The target is an acylphosphatase from Bacillaceae, a small enzyme that hydrolyzes acyl phosphates.

Target sequence: MKRYHVEVHGNVQGVGFRQFTQSEAVKHNIHGWVRNKSNGVVEIEAEGTPQDMDHFLVAVQEGSPFSTVERLETSDLDSVDHNESFDVRF

The site spans a helix, the loop after it and the strand that follows. The binder is a 123-residue nanobody.

Starting sequence: EVQLVESGGGLVQPGRSLTLSCAASGFTISGKIVGWYRQAPGKQRELVAAIKRGDTGYADSVKGRFTISRDNAKNSIYLQMNSLRPEDTALYYCAITVPGRDTSSTWENKTYWGQGTQVTVSS

On the target, the helix supplies D54, L57, V58, Q61 and E62, the loop runs from G63 to S67, and the strand from T68 to T74. Numbering is sequential along each chain and follows no antibody scheme. All structures and outcomes here are computed, and none has been measured in an experiment. Each variant is made from the best design so far, called the template, and compared with it.

## Variant 1: framework position 59

Is the nanobody predicted to be a worse binder after A59->Y? No, it is expected to bind about the same. Alanine and tyrosine both rest against target F66. A salt bridge appears between binder R53 and target E24, but with no net benefit, and the starting design remains the template.

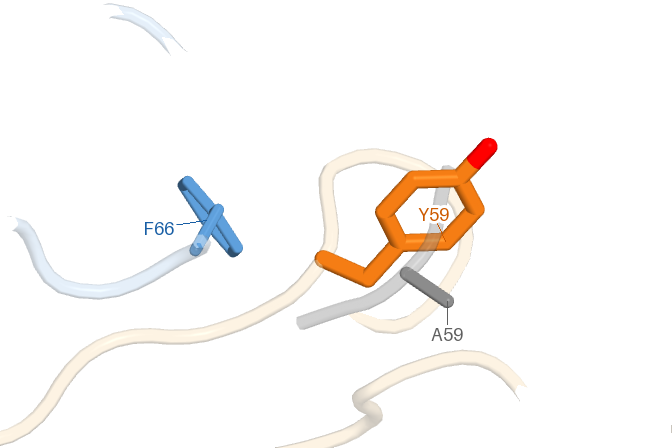
A59->Y beside target F66, with the old side chain gray, the new one orange and the target blue. The close-ups each come from a single predicted structure, whose polar contacts are dashed; some don't hold up in repeat predictions, and the text doesn't count them.

## Variant 2: positions 54 and 107

Is the G54->S + W107->R variant predicted to bind more strongly? Yes, it appears to, and it becomes the template. In CDR3, tryptophan lies against target L57, V58, Q61 and L72. Arginine keeps the leucine contacts and the backbone pairing with L72, and forms a salt bridge to target D54 as binder R101 loses its own. Its long stem and charged tip plausibly suit a hydrophobic patch with an acidic rim.

Binder position 54, in CDR2, makes no lasting contact before or after, although neighboring D55 now meets target P65. Neither substitution can be credited alone.

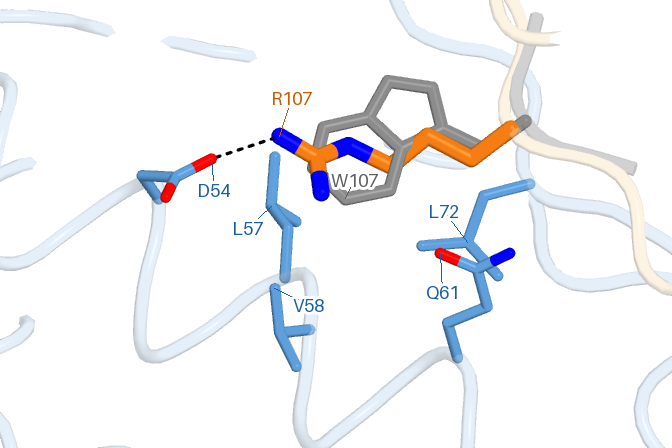
W107->R with target D54, L57, V58, Q61 and L72.

## Variant 3: positions 107 and 109

Does R107->K + N109->L give the target a stronger predicted partner? No, a far weaker one. In the template, binder N109 hydrogen-bonds to target Q61 and to the backbone of Q61 and V69, while its main chain pairs with target E70. A leucine side chain cannot make hydrogen bonds, which may matter, but the variant cannot be placed reliably and the two substitutions cannot be separated.

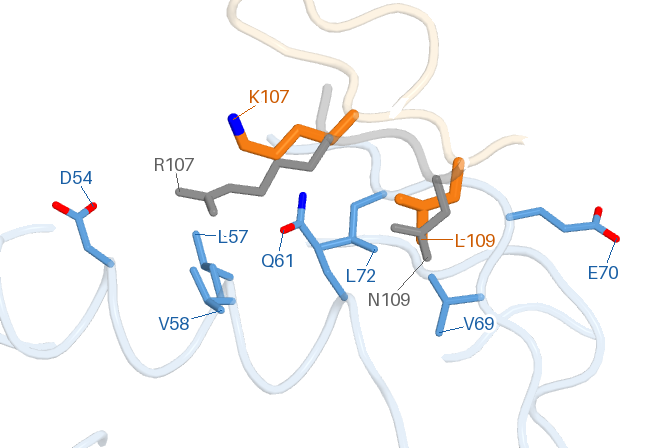
R107->K + N109->L with target D54, L57, V58, Q61, V69, E70 and L72.

## Variant 4: positions 105 and 108

For predicted binding, is S105->W + E108->A an upgrade or a downgrade? A downgrade. Tryptophan keeps the CDR3 backbone paired with target T74 but loses a further hydrogen bond to it. Alanine keeps the backbone bond to target Q61 but gives up glutamate's contact with target R71. Added bulk or the loss of an acid beside that arginine could be responsible.

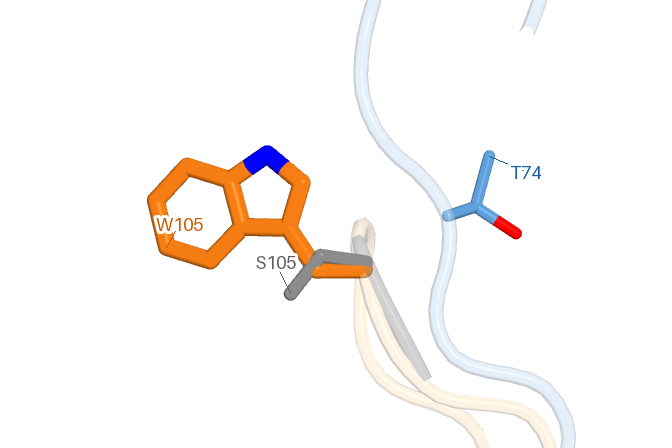
S105->W beside target T74.

## Variant 5: position 107

Is the nanobody expected to bind worse after R107->N? Yes, it is modelled as a worse binder. Asparagine retains the backbone pairing with target L72 and hydrogen-bonds to target Q61, but loses the salt bridge to target D54 and the side-chain contacts with both leucines. It is probably too short to span this patch.

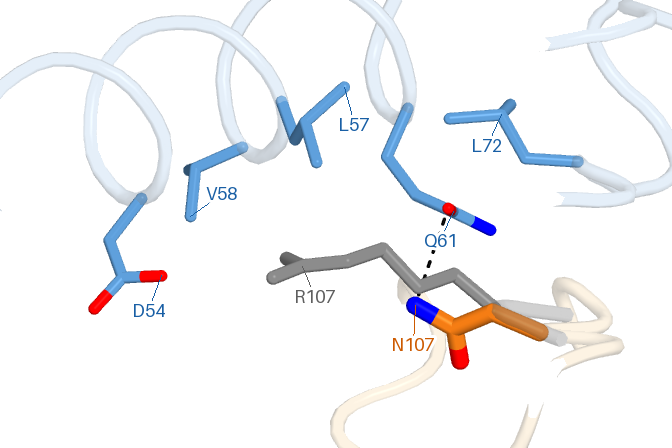
R107->N with target D54, L57, V58, Q61 and L72.

## Variant 6: positions 52 and 59

Is the K52->N + A59->Y variant predicted to bind more strongly? No, it appears to bind more weakly. In CDR2, K52 hydrogen-bonds to the backbone of target E62, S64 and S67, whereas asparagine bonds only to that of G63. Tyrosine merely grazes target F66. Since A59->Y alone is neutral in the starting design, losing the lysine is the likelier cause.

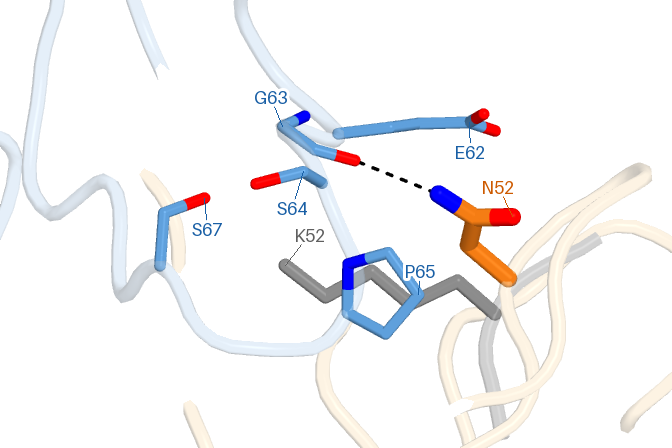
K52->N with target E62, G63, S64, P65 and S67.

## Variant 7: position 105

Would S105->T give the target a stronger partner than the template? No, an equivalent one is predicted, so serine stays. Threonine preserves the hydrogen bonds to target T74, and its extra methyl group seems to fit without adding anything.

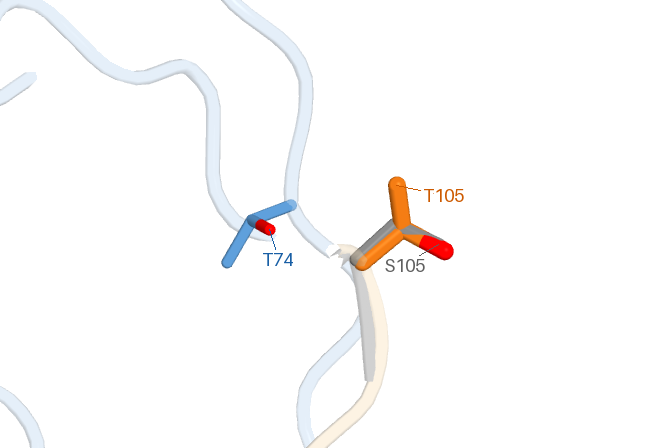
S105->T beside target T74.

## Variant 8: position 56

Is T56->M an upgrade or a downgrade for modelled binding? Neither; it is a sideways move. Both residues sit at the fringe of target P65, and the longer hydrophobic side chain finds no new partner for CDR2. Binder R53 loses contact with target E62 at no evident cost.

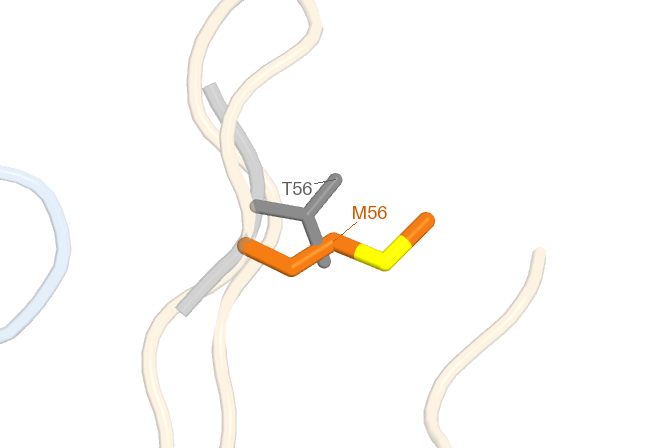
T56->M, with no target residue close enough to draw.

## Variant 9: positions 33 and 109

Is the nanobody a worse binder after I33->K + N109->R? Yes, it is predicted to bind far worse. The template's I33, in CDR1, leans on target E62, and its N109 links the target's helix and strand. Arginine may be too large for that linking role, but no dependable complex emerges, and either substitution could contribute.

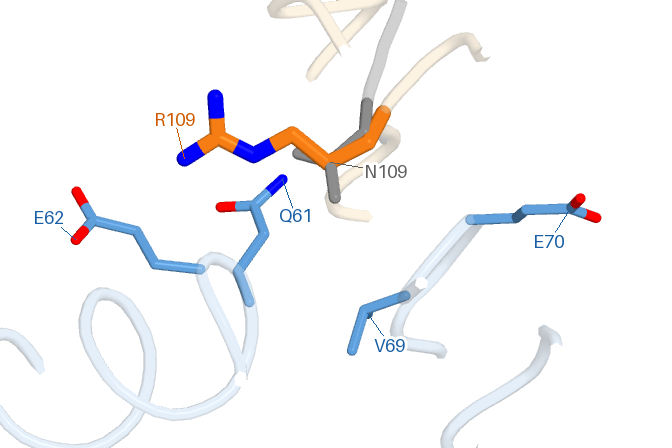
N109->R with target Q61, E62, V69 and E70.

## Variant 10: position 105

Is the S105->Q variant predicted to bind more strongly? No, it appears comparable. Like tryptophan in variant 4, glutamine keeps the backbone pairing with target T74 and drops the additional hydrogen bond, while binder N109 again sits less closely against target Q61. Those losses alone are therefore unlikely to explain variant 4.

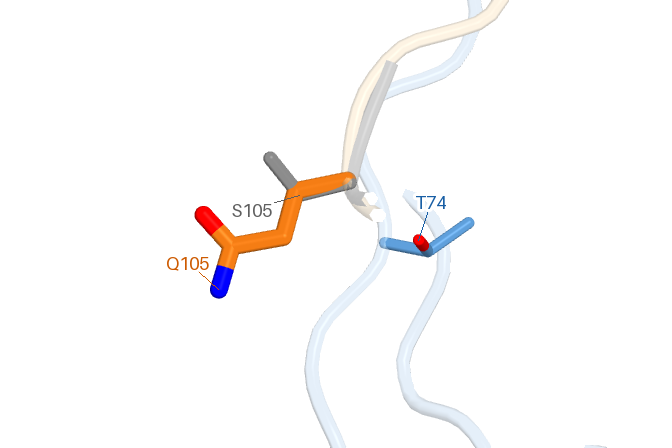
S105->Q beside target T74.

## Variant 11: position 109

Does N109->D offer the target a stronger partner? No, a far weaker one is predicted, with no trustworthy bound arrangement. Aspartate is nearly the same shape as asparagine, but it is charged and cannot donate hydrogen bonds. The backbone carbonyls of target Q61 and V69 probably need a donor here.

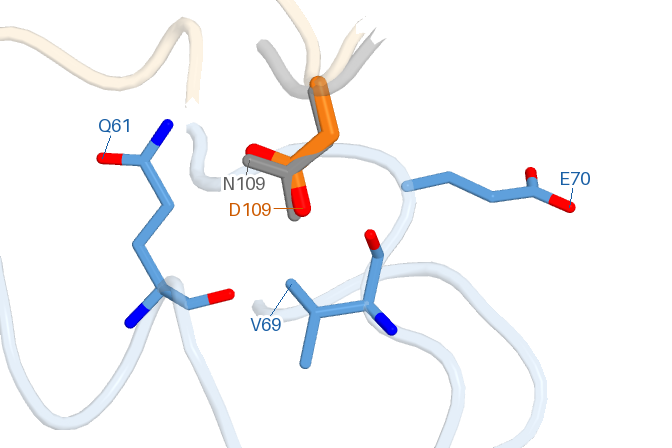
N109->D laid onto the template's pose, with target Q61, V69 and E70.

## Variant 12: position 109

For computed binding, is N109->Q an upgrade or a downgrade? A downgrade. Glutamine still bonds to the backbone of target Q61 and V69 and pairs with E70, but loses the bond to the Q61 side chain. Binder D55 also parts from target P65. The extra methylene seems to position the amide less well.

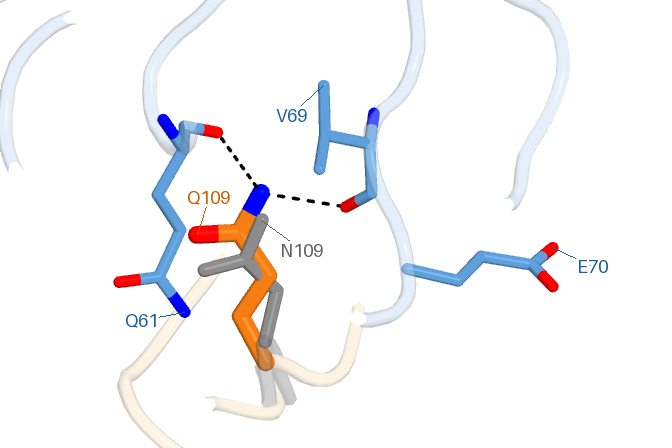
N109->Q with target Q61, V69 and E70.

## Variant 13: position 56

Is the nanobody predicted to bind worse after T56->N? No, it is expected to bind better, and this variant becomes the template. Asparagine, like threonine, only brushes target P65. Packing loosens between binder K52 and target S64, and between binder N109 and target Q61. The contacts do not explain the gain.

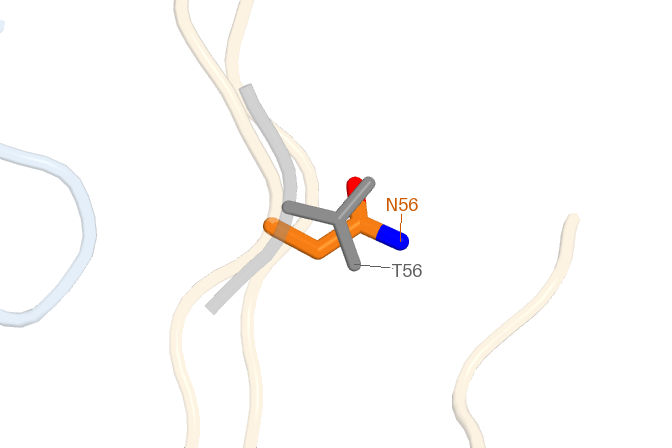
T56->N, with no target residue near enough to show.

## Variant 14: positions 52 and 106

Is the K52->H + T106->V variant predicted to bind more strongly? No, it appears weaker. Histidine trades lysine's hydrogen bonds to target E62, S64 and S67 for bonding to the G63 backbone, and binder A59 loses contact with target F66. In CDR3, position 106 only skims the target strand either way. The resemblance to variant 6 points toward the lysine, though neither variant isolates it.

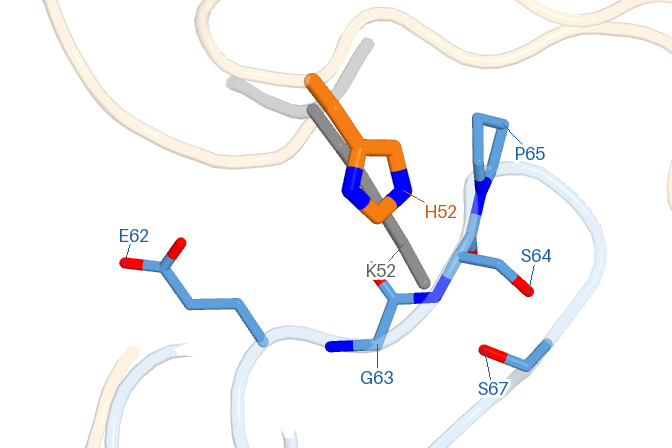
K52->H with target E62, G63, S64, P65 and S67.

## Variant 15: position 55

Does D55->G give the target a stronger predicted partner? Yes, a stronger one, which becomes the template. Position 55 largely lets go of target P65, but binder S54 now settles against target F20, on another helix, and P65, and hydrogen-bonds to the G63 backbone. Glycine's small size and flexibility may let CDR2 bring this neighbor closer.

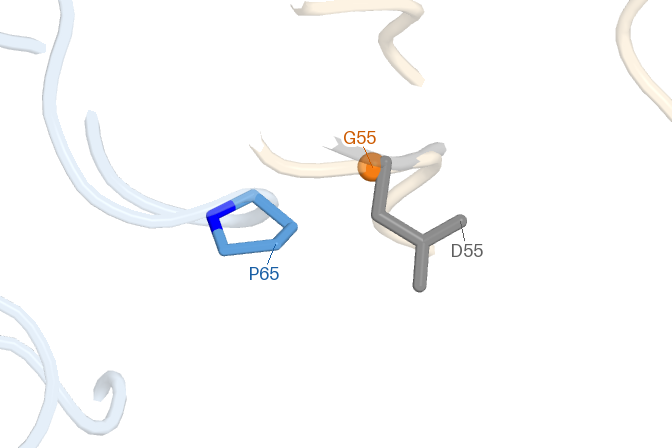
D55->G beside target P65.

## Variant 16: framework position 59

For predicted binding, is A59->M an upgrade or a downgrade? Neither, so alanine stays. Methionine touches target F66 just as alanine does. As in variant 1, a larger side chain seems to offer no advantage.

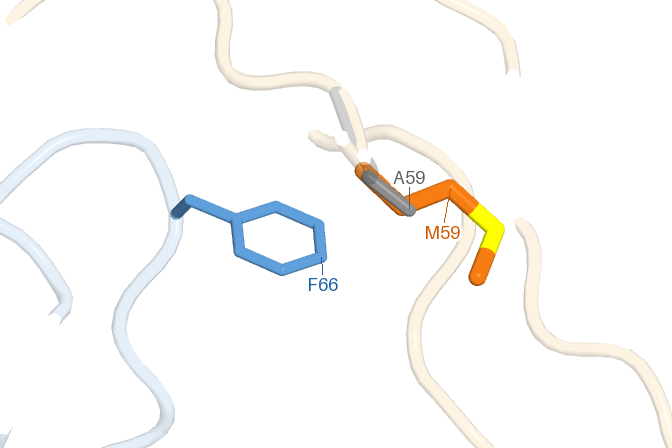
A59->M beside target F66.

## Variant 17: position 109

Is the current template a worse binder after N109->Q? Yes, it is predicted to bind far worse. Glutamine again keeps the bonds to the target backbone and loses the one to the side chain of target Q61. The penalty is larger than in variant 12, and the contacts do not clearly show why.

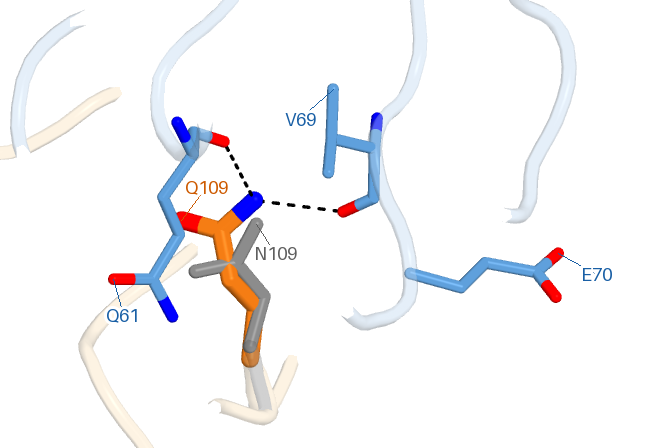
N109->Q with target Q61, V69 and E70.

## The resulting design

The best design is variant 15, carrying G54->S + D55->G + T56->N + W107->R. It is predicted to bind far better than the start, and its interface is modelled with confidence.

Final sequence: EVQLVESGGGLVQPGRSLTLSCAASGFTISGKIVGWYRQAPGKQRELVAAIKRSGNGYADSVKGRFTISRDNAKNSIYLQMNSLRPEDTALYYCAITVPGRDTSSTRENKTYWGQGTQVTVSS

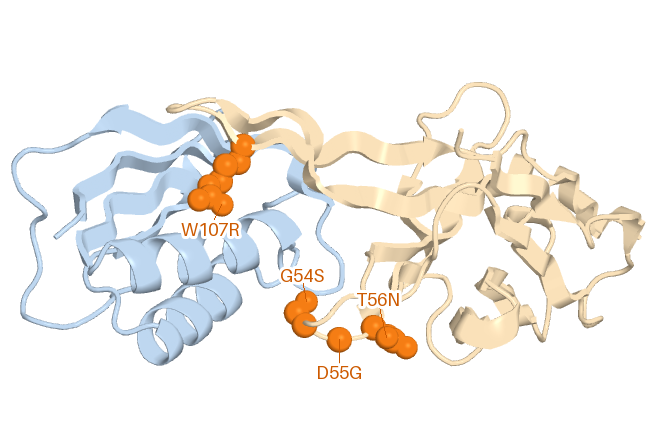
The whole final complex, with the target pale blue, the binder pale orange and the side chains that differ from the start as orange spheres.

## What this target wants

The predictions favor a CDR3 whose backbone at 105, 107 and 109 pairs with the target strand at T74, L72 and E70. At binder 109 they favor asparagine, a short hydrogen-bond donor that reaches target Q61 and V69. At 107 they favor arginine, which lies along target L57 and L72 and reaches target D54.

Against the target loop, they favor lysine at binder 52 to meet the backbone carbonyls, together with serine at 54, glycine at 55 and, for unclear reasons, asparagine at 56. In the final model, binder I33 and R53 add contacts with target E62, binder L47 and A59 with target F66, and binder Y37 with target T68.

The predictions argue against replacing binder N109, even with close relatives, and against shortening R107 to asparagine. Less certainly, they disfavor replacing K52. The pair S105->W + E108->A is also best avoided, while larger side chains at 59 and modest polar substitutions at 105 bring no predicted gain.